# Antibody variants against a Eubacteriales peptidase S24-like protein

Target, the peptidase S24-like protein from Eubacteriales: MRNTSLEEELRSGKTCVSTTVGDSMEPMLRNRKDTIIIEPVHGRLKRYDLPLYRRPDGKYVLHRILHVKKNGYVICGDNRWWKENVPDEWIVGVVTEFYRGEEHIYITDRKYRLYVHLWCDFFWIRVLILRVKHILQRIKKK

Starting Fv, with heavy chain (HC) and light chain (LC) each numbered sequentially: VH: QVQLVQSGAEVKKPGSSVKVSCKASGGTFSSADIHWVRQAPGQGLEWIGRINVSDDETNYNQKFKGRATITADKSTSTAYMELSSLRSEDTAVYYCARLLGIPLRIFGYWGQGTLVTVSS VL: QIQLTQSPSSLSASVGDRVTITCSASSSVSSVYWYQQKPGKAPKAWIYYTDNLVSGVPSRFSGSGSGTDYTLTISSLQPEDFATYYCQQKYGPLVTFGGGTKVEIK

A model of the two together, with the target as the first chain:
């Protein structure tokens, strides 16, 4: 039921289903293994929300809101440390539930919320973990 | 291939409690999302609540908060719905249900139903 | 929270008739699901994501709608279609059913 017109379906008010591509939302959403449910957006998003947005170059990105600003958001992937300012106009949809393999997870679930709060509220610890992981992976390959 | 088998019919007095079981086979129970729906005689479907078996997260229809308790036992692959302070209007067939997989995500797996009759 | 109102609550129709059932939400929803239920049996999944037929559902059934107003249509009613039809919405884990529409033989 998936097609390349996700934005058209979302703007018409329909729910969309998509497979994750890329590692920017790992460890929570795994490259090509997990399935996300994207809903149309009604109004402004909140901290920790996971929007689908479209950059001016036409690329669609699924990253997490760290801070809400007056006319936009500060967004970062879960597997990243570089932040991006995303205006409201780029937002196409928002994830409300997903499947991690066969496990059905809602964004309101306590286990999910714990992960999100820890990973986002202690951002400098995330940076440390990701940099150590990167260094260890380089050592193993040598 | 998912199958849901429920406990048998029960007759209860007002003010008592009932606990209906729903044994699952097929699929993976430890990550299941089990819902409970009831239907009074001649009436429509009414959602009671659900449990995410992986972390025991529950959500309830506001109408049943304080009276309904949904639990699961991973070791027996069985979900339970307990309704307390029973009244005659709680007489209904109680169903457990699971969603079909992606992309459908519609209730396609239903138990056979458990009739609970509340009478003096 | 969101209430679904089905209309009509019952209808009588003849084989071959075109039948339309409506489902109205108290606030905007992104999609609805439809179920068919015959007496003494659990509901059967019928239409998912507003307009997609579950496997095995005859092509005479269709769904449509957006926002607050949704419909299920049977283009040429058959004897096996006499049943009660329910709409349903979900938002995250929360579920609401409509009151049902009973389709009876005239």
């Amino acid at each position: 039921m998936r097609n390349t017109s996700l934005e058209e379906e979302l703007r018409s008010g329909k729910t969309c289903v998509s497979t994750t591509v890329g590692d920017s939302m790992e460890p929570m959403l795994r490259n090509r293994k997990d399935t996300i449910i994207i809903e149309p957006v009604h109004g402004r998003l909140k901290r920790y929300d996971l929007p689908l947005y479209r950059r001016p170059d036409g690329k669609y990105v699924l990253h997490r809101i760290l801070h809400v600003k007056k006319n936009g958001y500060v967004i970062c992937g879960d597997n990243r440390w570089w932040k991006e300012n995303v205006p409201d106009e780029w937002i196409v949809g928002v994830v409300t539930e997903f499947y991690r393999g066969e496990e059905h997870i809602y964004i309101t679930d306590r286990k999910y919320r714990l992960y999100v709060h820890l990973w986002c509220d202690f951002f400098w610890i995330r940076v440390l973990i990701l940099r150590v992981k990167h260094i260890l992976q380089r050592i193993k390959k040598k | 291939q998912v199958q849901l088998v429920q406990s048998g019919a029960e007759v209860k007095k007002p003010g008592s409690s009932v606990k209906v079981s729903c044994k699952a086979s097929g699929g993976t129970f430890s990550s299941a999302d089990i819902h409970w729906v009831r239907q009074a005689p001649g009436q429509g479907l009414e959602w009671i609540g659900r449990i995410n078996v992986s972390d025991d997260e529950t959500n309830y229809n506001q109408k049943f908060k304080g009276r309904a308790t949904i639990t699961a036992d991973k070791s027996t692959s069985t979900a339970y719905m307990e309704l307390s302070s029973l009244r005659s209007e709680d007489t209904a067939v109680y169903y457990c249900a699971r969603l079909l997989g992606i992309p459908l995500r519609i209730f396609g797996y239903w138990g056979q139903g458990t009739l609970v009759t509340v009478s003096s | 929270q969101i209430q679904l109102t089905q209309s009509p609550s019952s209808l009588s129709a003849s084989v071959g008739d075109r039948v339309t059932i409506t489902c109205s939400a108290s606030s905007s929803v992104s999609s609805v699901y439809w179920y068919q239920q015959k007496p003494g049996k659990a509901p059967k999944a019928w239409i998912y994501y507003t307009d997609n037929l579950v496997s095995g559902v005859p092509s005479r059934f269709s769904g449509s709608g957006s926002g607050t107003d949704y419909t299920l249509t049977i283009s040429s009613l058959q004897p096996e279609d006499f049943a009660t039809y329910y709409c349903q919405q979900k938002y995250g884990p929360l579920v609401t059913f409509g009151g049902g529409t009973k389709v009876e033989i005239k």

All structures and effects on binding were computed, not measured, and reflect how a structure prediction model judged each interface.

## HC N52K

HC N52K was predicted to boost binding over the starting design. In CDR-H2, Asn52 had hydrogen-bonded to target Asp109 and the backbone of target His104. Lysine formed salt bridges with target Glu103 and Asp109, suggesting that a long, positive side chain suited this acidic patch. This became the working design.

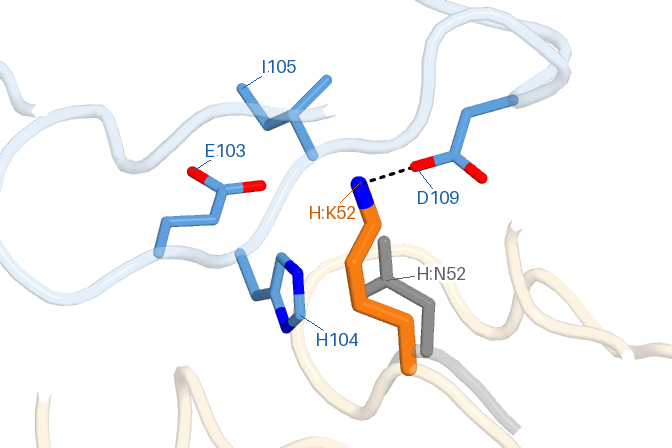
HC N52K near target Glu103, His104 and Asp109, with the old side chain gray, the new one orange and target residues blue. Dashes in these pictures mark polar contacts in a single prediction; only those that persist from model to model count as bonds in the text.

## HC T28N

Predicted binding held steady with HC T28N in CDR-H1. Threonine and asparagine each hydrogen-bonded to target Glu102, so one small polar residue apparently stood in for the other. The working design kept HC Thr28.

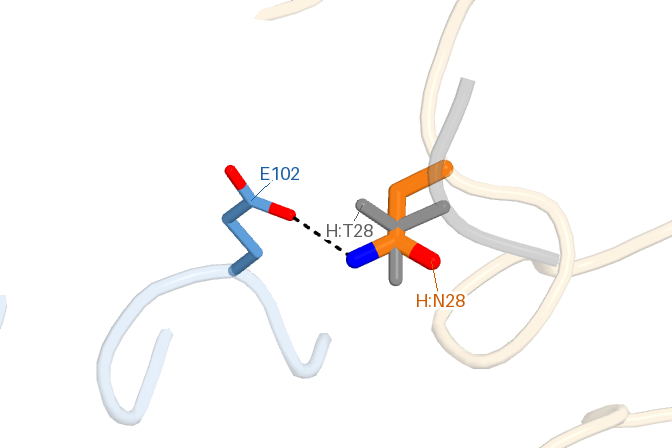
HC T28N beside target Glu102.

## LC D51S

The LC D51S design was expected to bind about as well as the working design. Asp51 in CDR-L2 had formed a salt bridge with target Lys14, whereas serine found no lasting partner. A hydrogen bond from LC Lys90 to target Tyr106 also disappeared. Neither contact seemed essential, but the mutation was not kept.

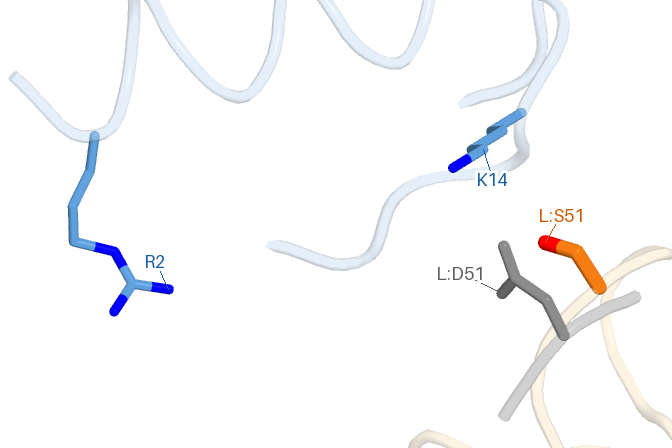
LC D51S with target Arg2 and Lys14.

## HC I102V

HC I102V made little difference to predicted binding and was set aside. Both side chains at this CDR-H3 position rested against target Thr35 and Tyr99. Valine is a carbon smaller but similarly branched and nonpolar, which probably sufficed.

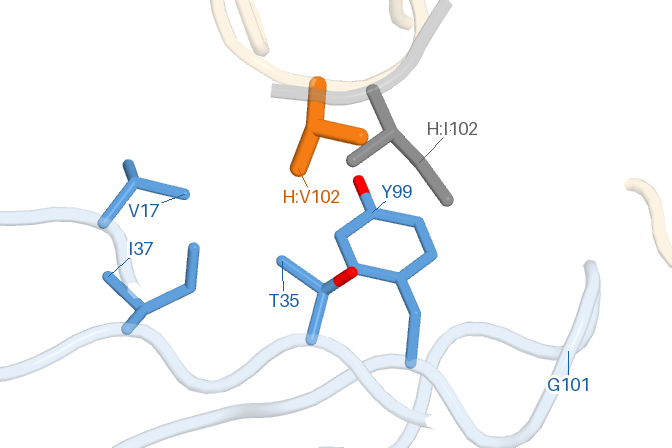
HC I102V near target Thr35 and Tyr99.

## LC D51E

LC D51E was predicted to be neutral. The longer glutamate preserved the CDR-L2 salt bridge to target Lys14, while HC Asp33 lost its hydrogen bond to target Tyr106. Since serine had fared similarly without the bridge, LC position 51 appeared tolerant. Aspartate stayed.

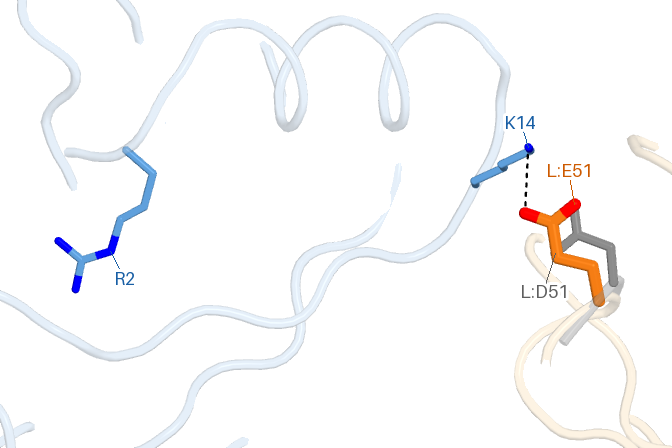
LC D51E with target Arg2 and Lys14.

## HC T28K

HC T28K left expected binding essentially unchanged and was not adopted. Threonine's hydrogen bond to target Glu102 gave way to a glancing contact from lysine. Placing opposite charges near each other did not, in this case, produce a salt bridge.

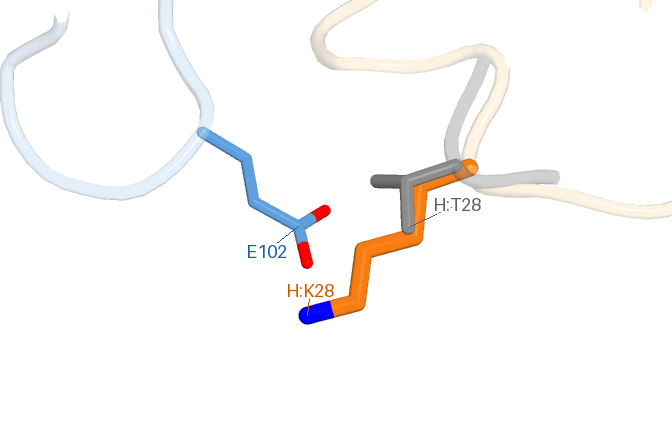
HC T28K beside target Glu102.

## HC R105D

HC R105D was predicted to impair binding. Arg105 in CDR-H3 had lain against target Ile37 and Glu97, forming a salt bridge with the latter. Aspartate hydrogen-bonded to target Tyr99 and His104 but brought a negative charge close to Glu97. HC Asp33 and LC Lys90 also lost their hydrogen bonds to target Tyr106. Repulsion and lost contacts probably outweighed the new bonds, and arginine was retained.

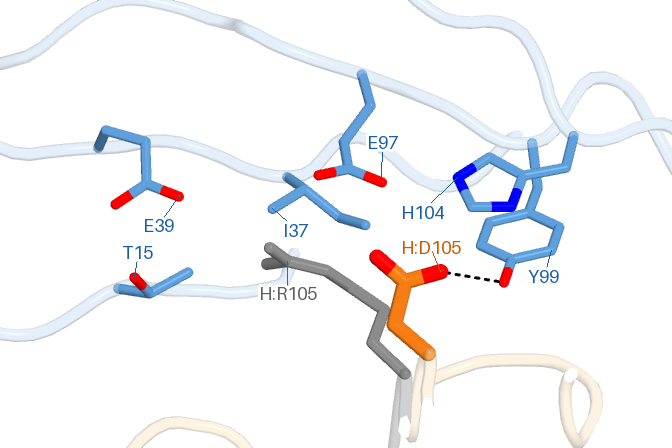
HC R105D among target Ile37, Glu97, Tyr99 and His104.

## HC K52Q

The HC K52Q design was expected to be a weaker binder. Glutamine hydrogen-bonded to the backbone of target His104 but lacked lysine's salt bridges to target Glu103 and Asp109. Both neutral amides, asparagine and glutamine, had now trailed lysine, pointing to charge as the useful feature. HC Lys52 remained.

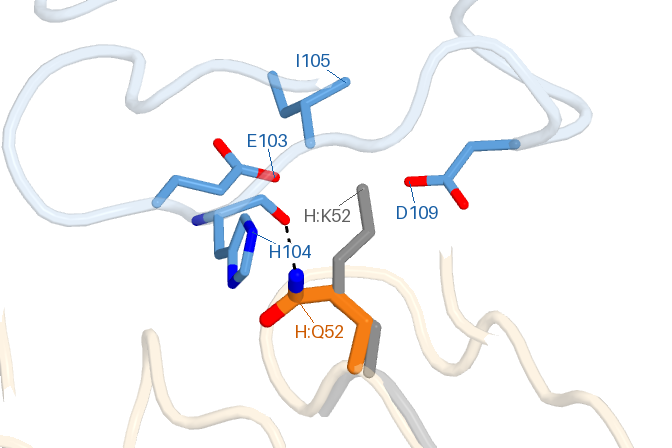
HC K52Q near target Glu103, His104 and Asp109.

## LC S28N

No appreciable shift in binding was predicted for LC S28N. Neither serine nor asparagine engaged the target consistently from this CDR-L1 position, which likely explained the indifference. The working design kept serine.

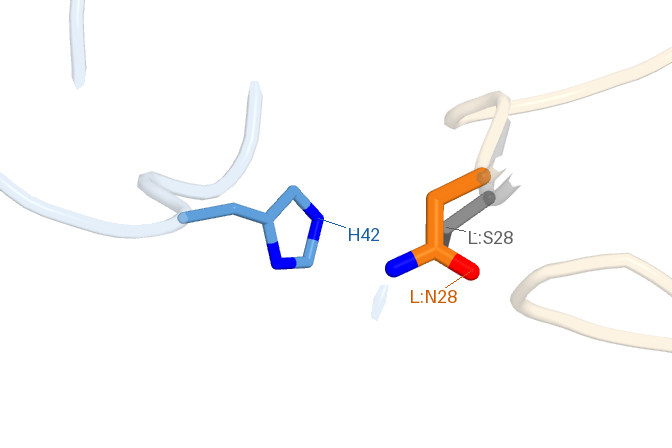
LC S28N with target His42.

## HC D33N

With HC D33N, predicted binding stayed level. Asp33 in CDR-H1 had hydrogen-bonded to target Tyr106, while asparagine only brushed target His104 and Tyr106. The bond from LC Lys90 to that tyrosine was lost too. These hydrogen bonds appeared dispensable in this setting, though the mutation was not carried forward.

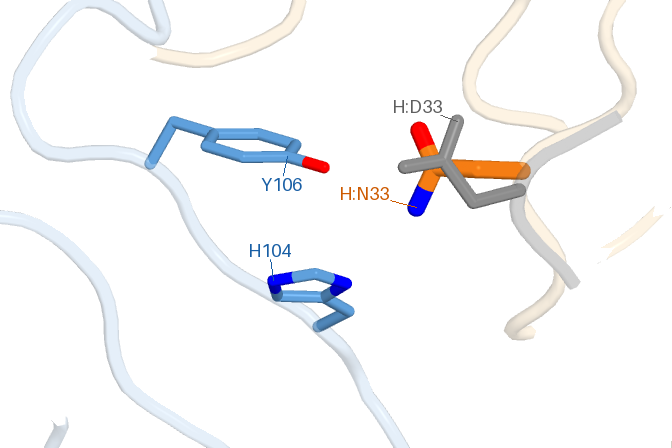
HC D33N beside target His104 and Tyr106.

## HC L99I

HC L99I was expected to yield a comparable binder. Leucine in CDR-H3 had grazed target His104 and Tyr106, and isoleucine made no persistent contact. HC Ile102 exchanged its packing against target Thr35 for Glu102, while HC Thr28 and Asp33 lost hydrogen bonds to target Glu102 and Tyr106, respectively. The contacts did not explain why these losses were tolerated. Leucine stayed.

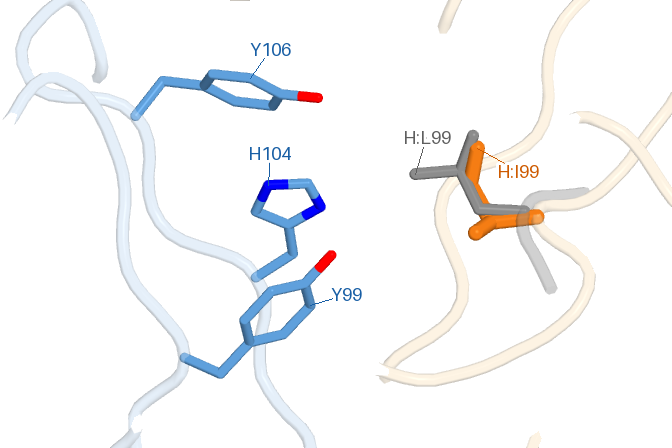
HC L99I near target Tyr99, His104 and Tyr106.

## HC P103G

HC P103G was predicted to improve binding. Proline in CDR-H3 had only skimmed target Val17, and glycine lay in similarly faint contact with target Val17, Ile37 and Tyr99. Nearby, HC Ile102 gained packing against target Glu102, while HC Arg105 stopped packing against target Ile37 and Glu97.

These contacts alone offered no clear explanation. Proline restricts the backbone, whereas glycine permits unusual angles and close approach, so the loop may have settled more comfortably. The mutation joined HC N52K in the working design.

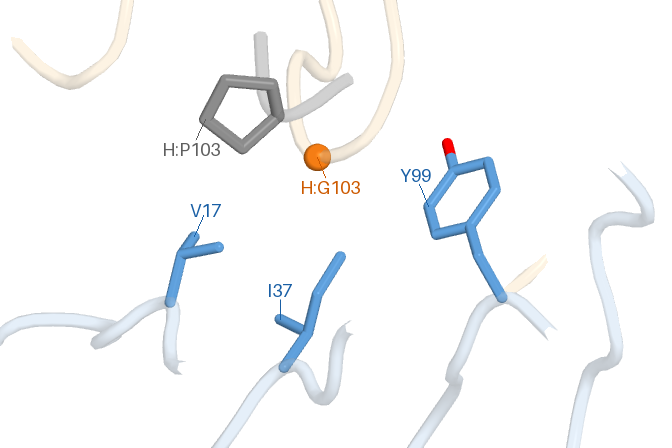
HC P103G with target Val17, Ile37 and Tyr99.

## LC G92V

A stronger binder was expected from LC G92V. Glycine in CDR-L3 had scarcely reached target Glu97 and Tyr106, but valine nestled against both, plausibly filling unused space beside the aromatic ring.

The heavy chain's contacts also shifted. HC Asp33 moved its hydrogen bond from target Tyr106 to His104 and packed against that histidine. HC Arg50 gained a hydrogen bond to the same histidine's backbone as HC Lys52 lost one. The working design took on LC Val92.

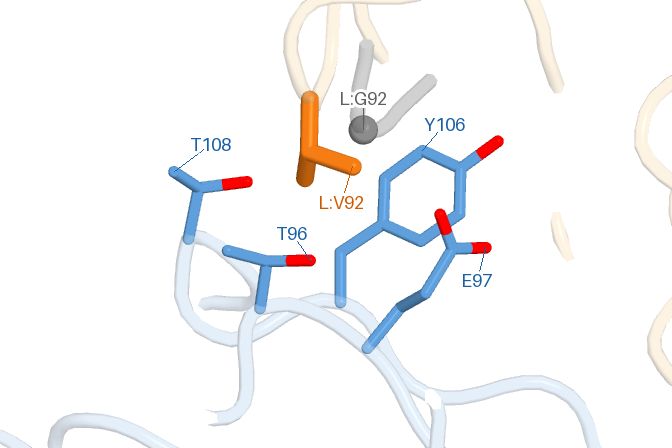
LC G92V beside target Glu97 and Tyr106.

## LC S28V

LC S28V had no evident effect on predicted binding and was left out. Serine had lacked a stable partner, and valine made only marginal contact with target His42. Together with the asparagine result, this suggested a position too peripheral to matter much.

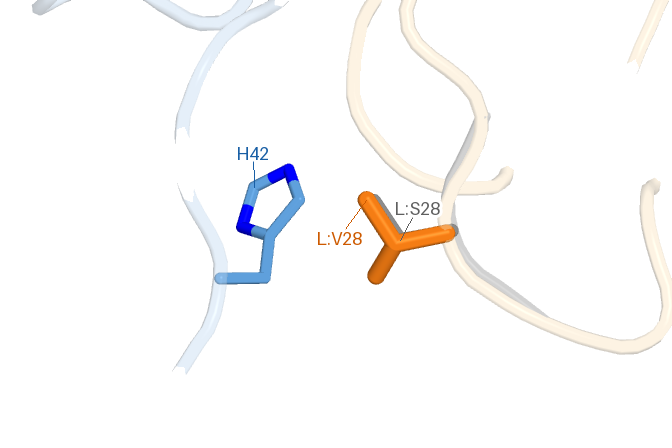
LC S28V with target His42.

## HC E57W

Binding was predicted to remain similar with HC E57W. Glu57 in CDR-H2 had packed against target Asp109 and Arg110 and hydrogen-bonded to the backbone of target Arg110 and Lys111, despite sharing Asp109's negative charge. Tryptophan kept the packing but shed both the repulsion and the bonds. Target Glu103 also gained contact with HC Ser31 and no longer sat close to the acidic HC Asp55. Gains and losses may have cancelled, and glutamate was retained.

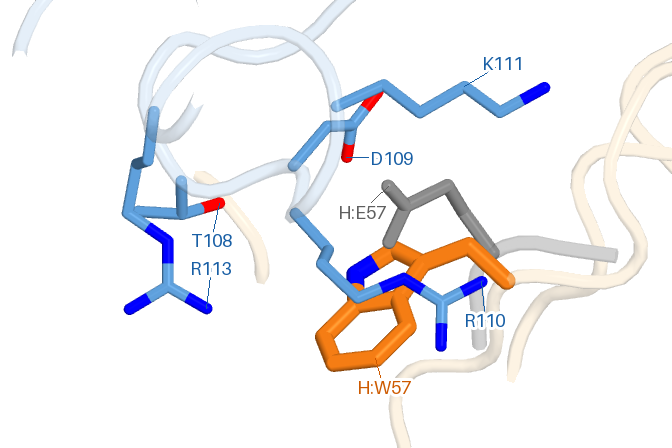
HC E57W near target Asp109, Arg110 and Lys111.

## LC V92F

LC V92F was predicted to diminish binding. Phenylalanine kept the contact with target Tyr106 and reached target Thr96, Ile107 and Thr108, but gave up valine's packing against target Glu97. HC Arg50 also lost its hydrogen bond to the target His104 backbone. With glycine apparently too small and phenylalanine too bulky, the site seemed to prefer an intermediate size. Valine stayed.

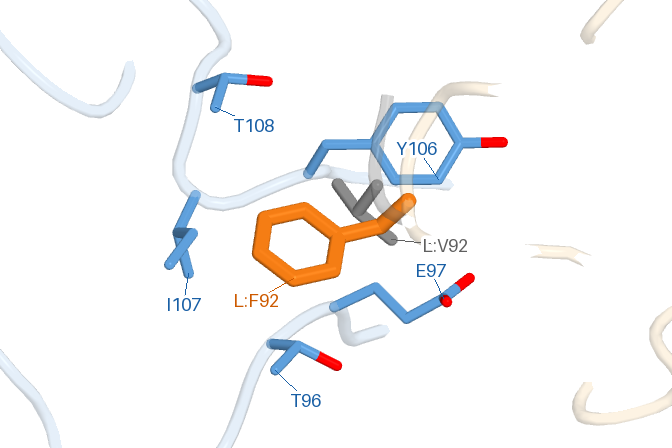
LC V92F among target Thr96, Glu97, Tyr106, Ile107 and Thr108.

## HC G103F

The HC G103F design was expected to be a much weaker binder. In the working design, the backbone of HC Gly103 by now hydrogen-bonded to target Tyr99. Phenylalanine lost that bond and pressed against target Val17 and Thr35. HC Arg105 regained packing against target Ile37, but HC Arg50 lost its bond to the target His104 backbone. Like proline, the bulky residue may have kept CDR-H3 from seating closely. Glycine was kept.

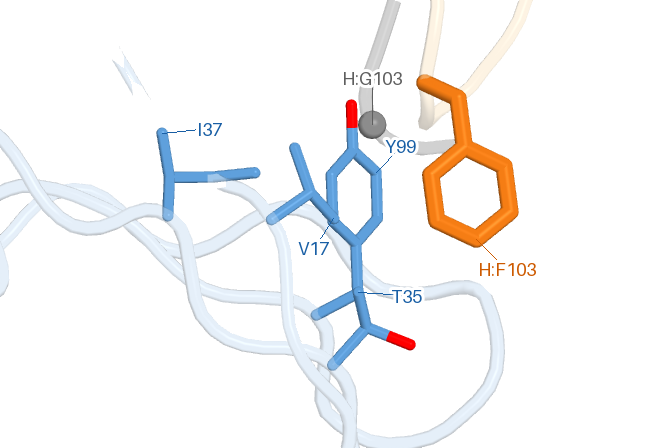
HC G103F near target Val17, Thr35 and Tyr99.

## The resulting design

The best design overall combined HC N52K/P103G with LC G92V. It was expected to be a far stronger binder than the starting Fv, and its interface was modelled with confidence.

Final sequences: VH: QVQLVQSGAEVKKPGSSVKVSCKASGGTFSSADIHWVRQAPGQGLEWIGRIKVSDDETNYNQKFKGRATITADKSTSTAYMELSSLRSEDTAVYYCARLLGIGLRIFGYWGQGTLVTVSS VL: QIQLTQSPSSLSASVGDRVTITCSASSSVSSVYWYQQKPGKAPKAWIYYTDNLVSGVPSRFSGSGSGTDYTLTISSLQPEDFATYYCQQKYVPLVTFGGGTKVEIK

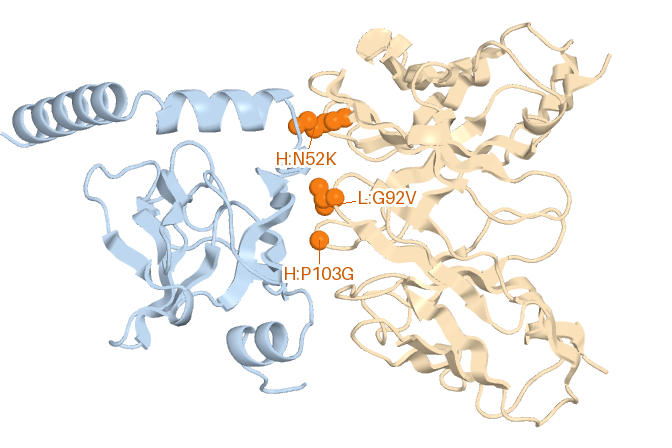
The final complex, with the target pale blue, the binder pale orange and side chains that differ from the start as orange spheres.

## What this target wants from a binder

The predictions favored positive side chains able to reach the target's acids: lysine at HC 52 for target Glu103 and Asp109, and arginine at HC 105 for target Glu39 and Glu97. They also favored a close fit, with glycine at HC 103 beside target Tyr99 and a compact, nonpolar valine at LC 92 against target Glu97 and Tyr106. Either isoleucine or valine served at HC 102.

HC Arg50, LC Lys90 and LC Pro93 surrounded target Tyr106, while LC Ser30 and Tyr49 met target Thr15, but their preferences went untested. The substitutions tried at HC 28, 33, 57 and 99 and at LC 28 and 51 mattered little. The predictions argued against neutral amides at HC 52, an acid at HC 105, proline or a large aromatic ring at HC 103, and either glycine or phenylalanine at LC 92.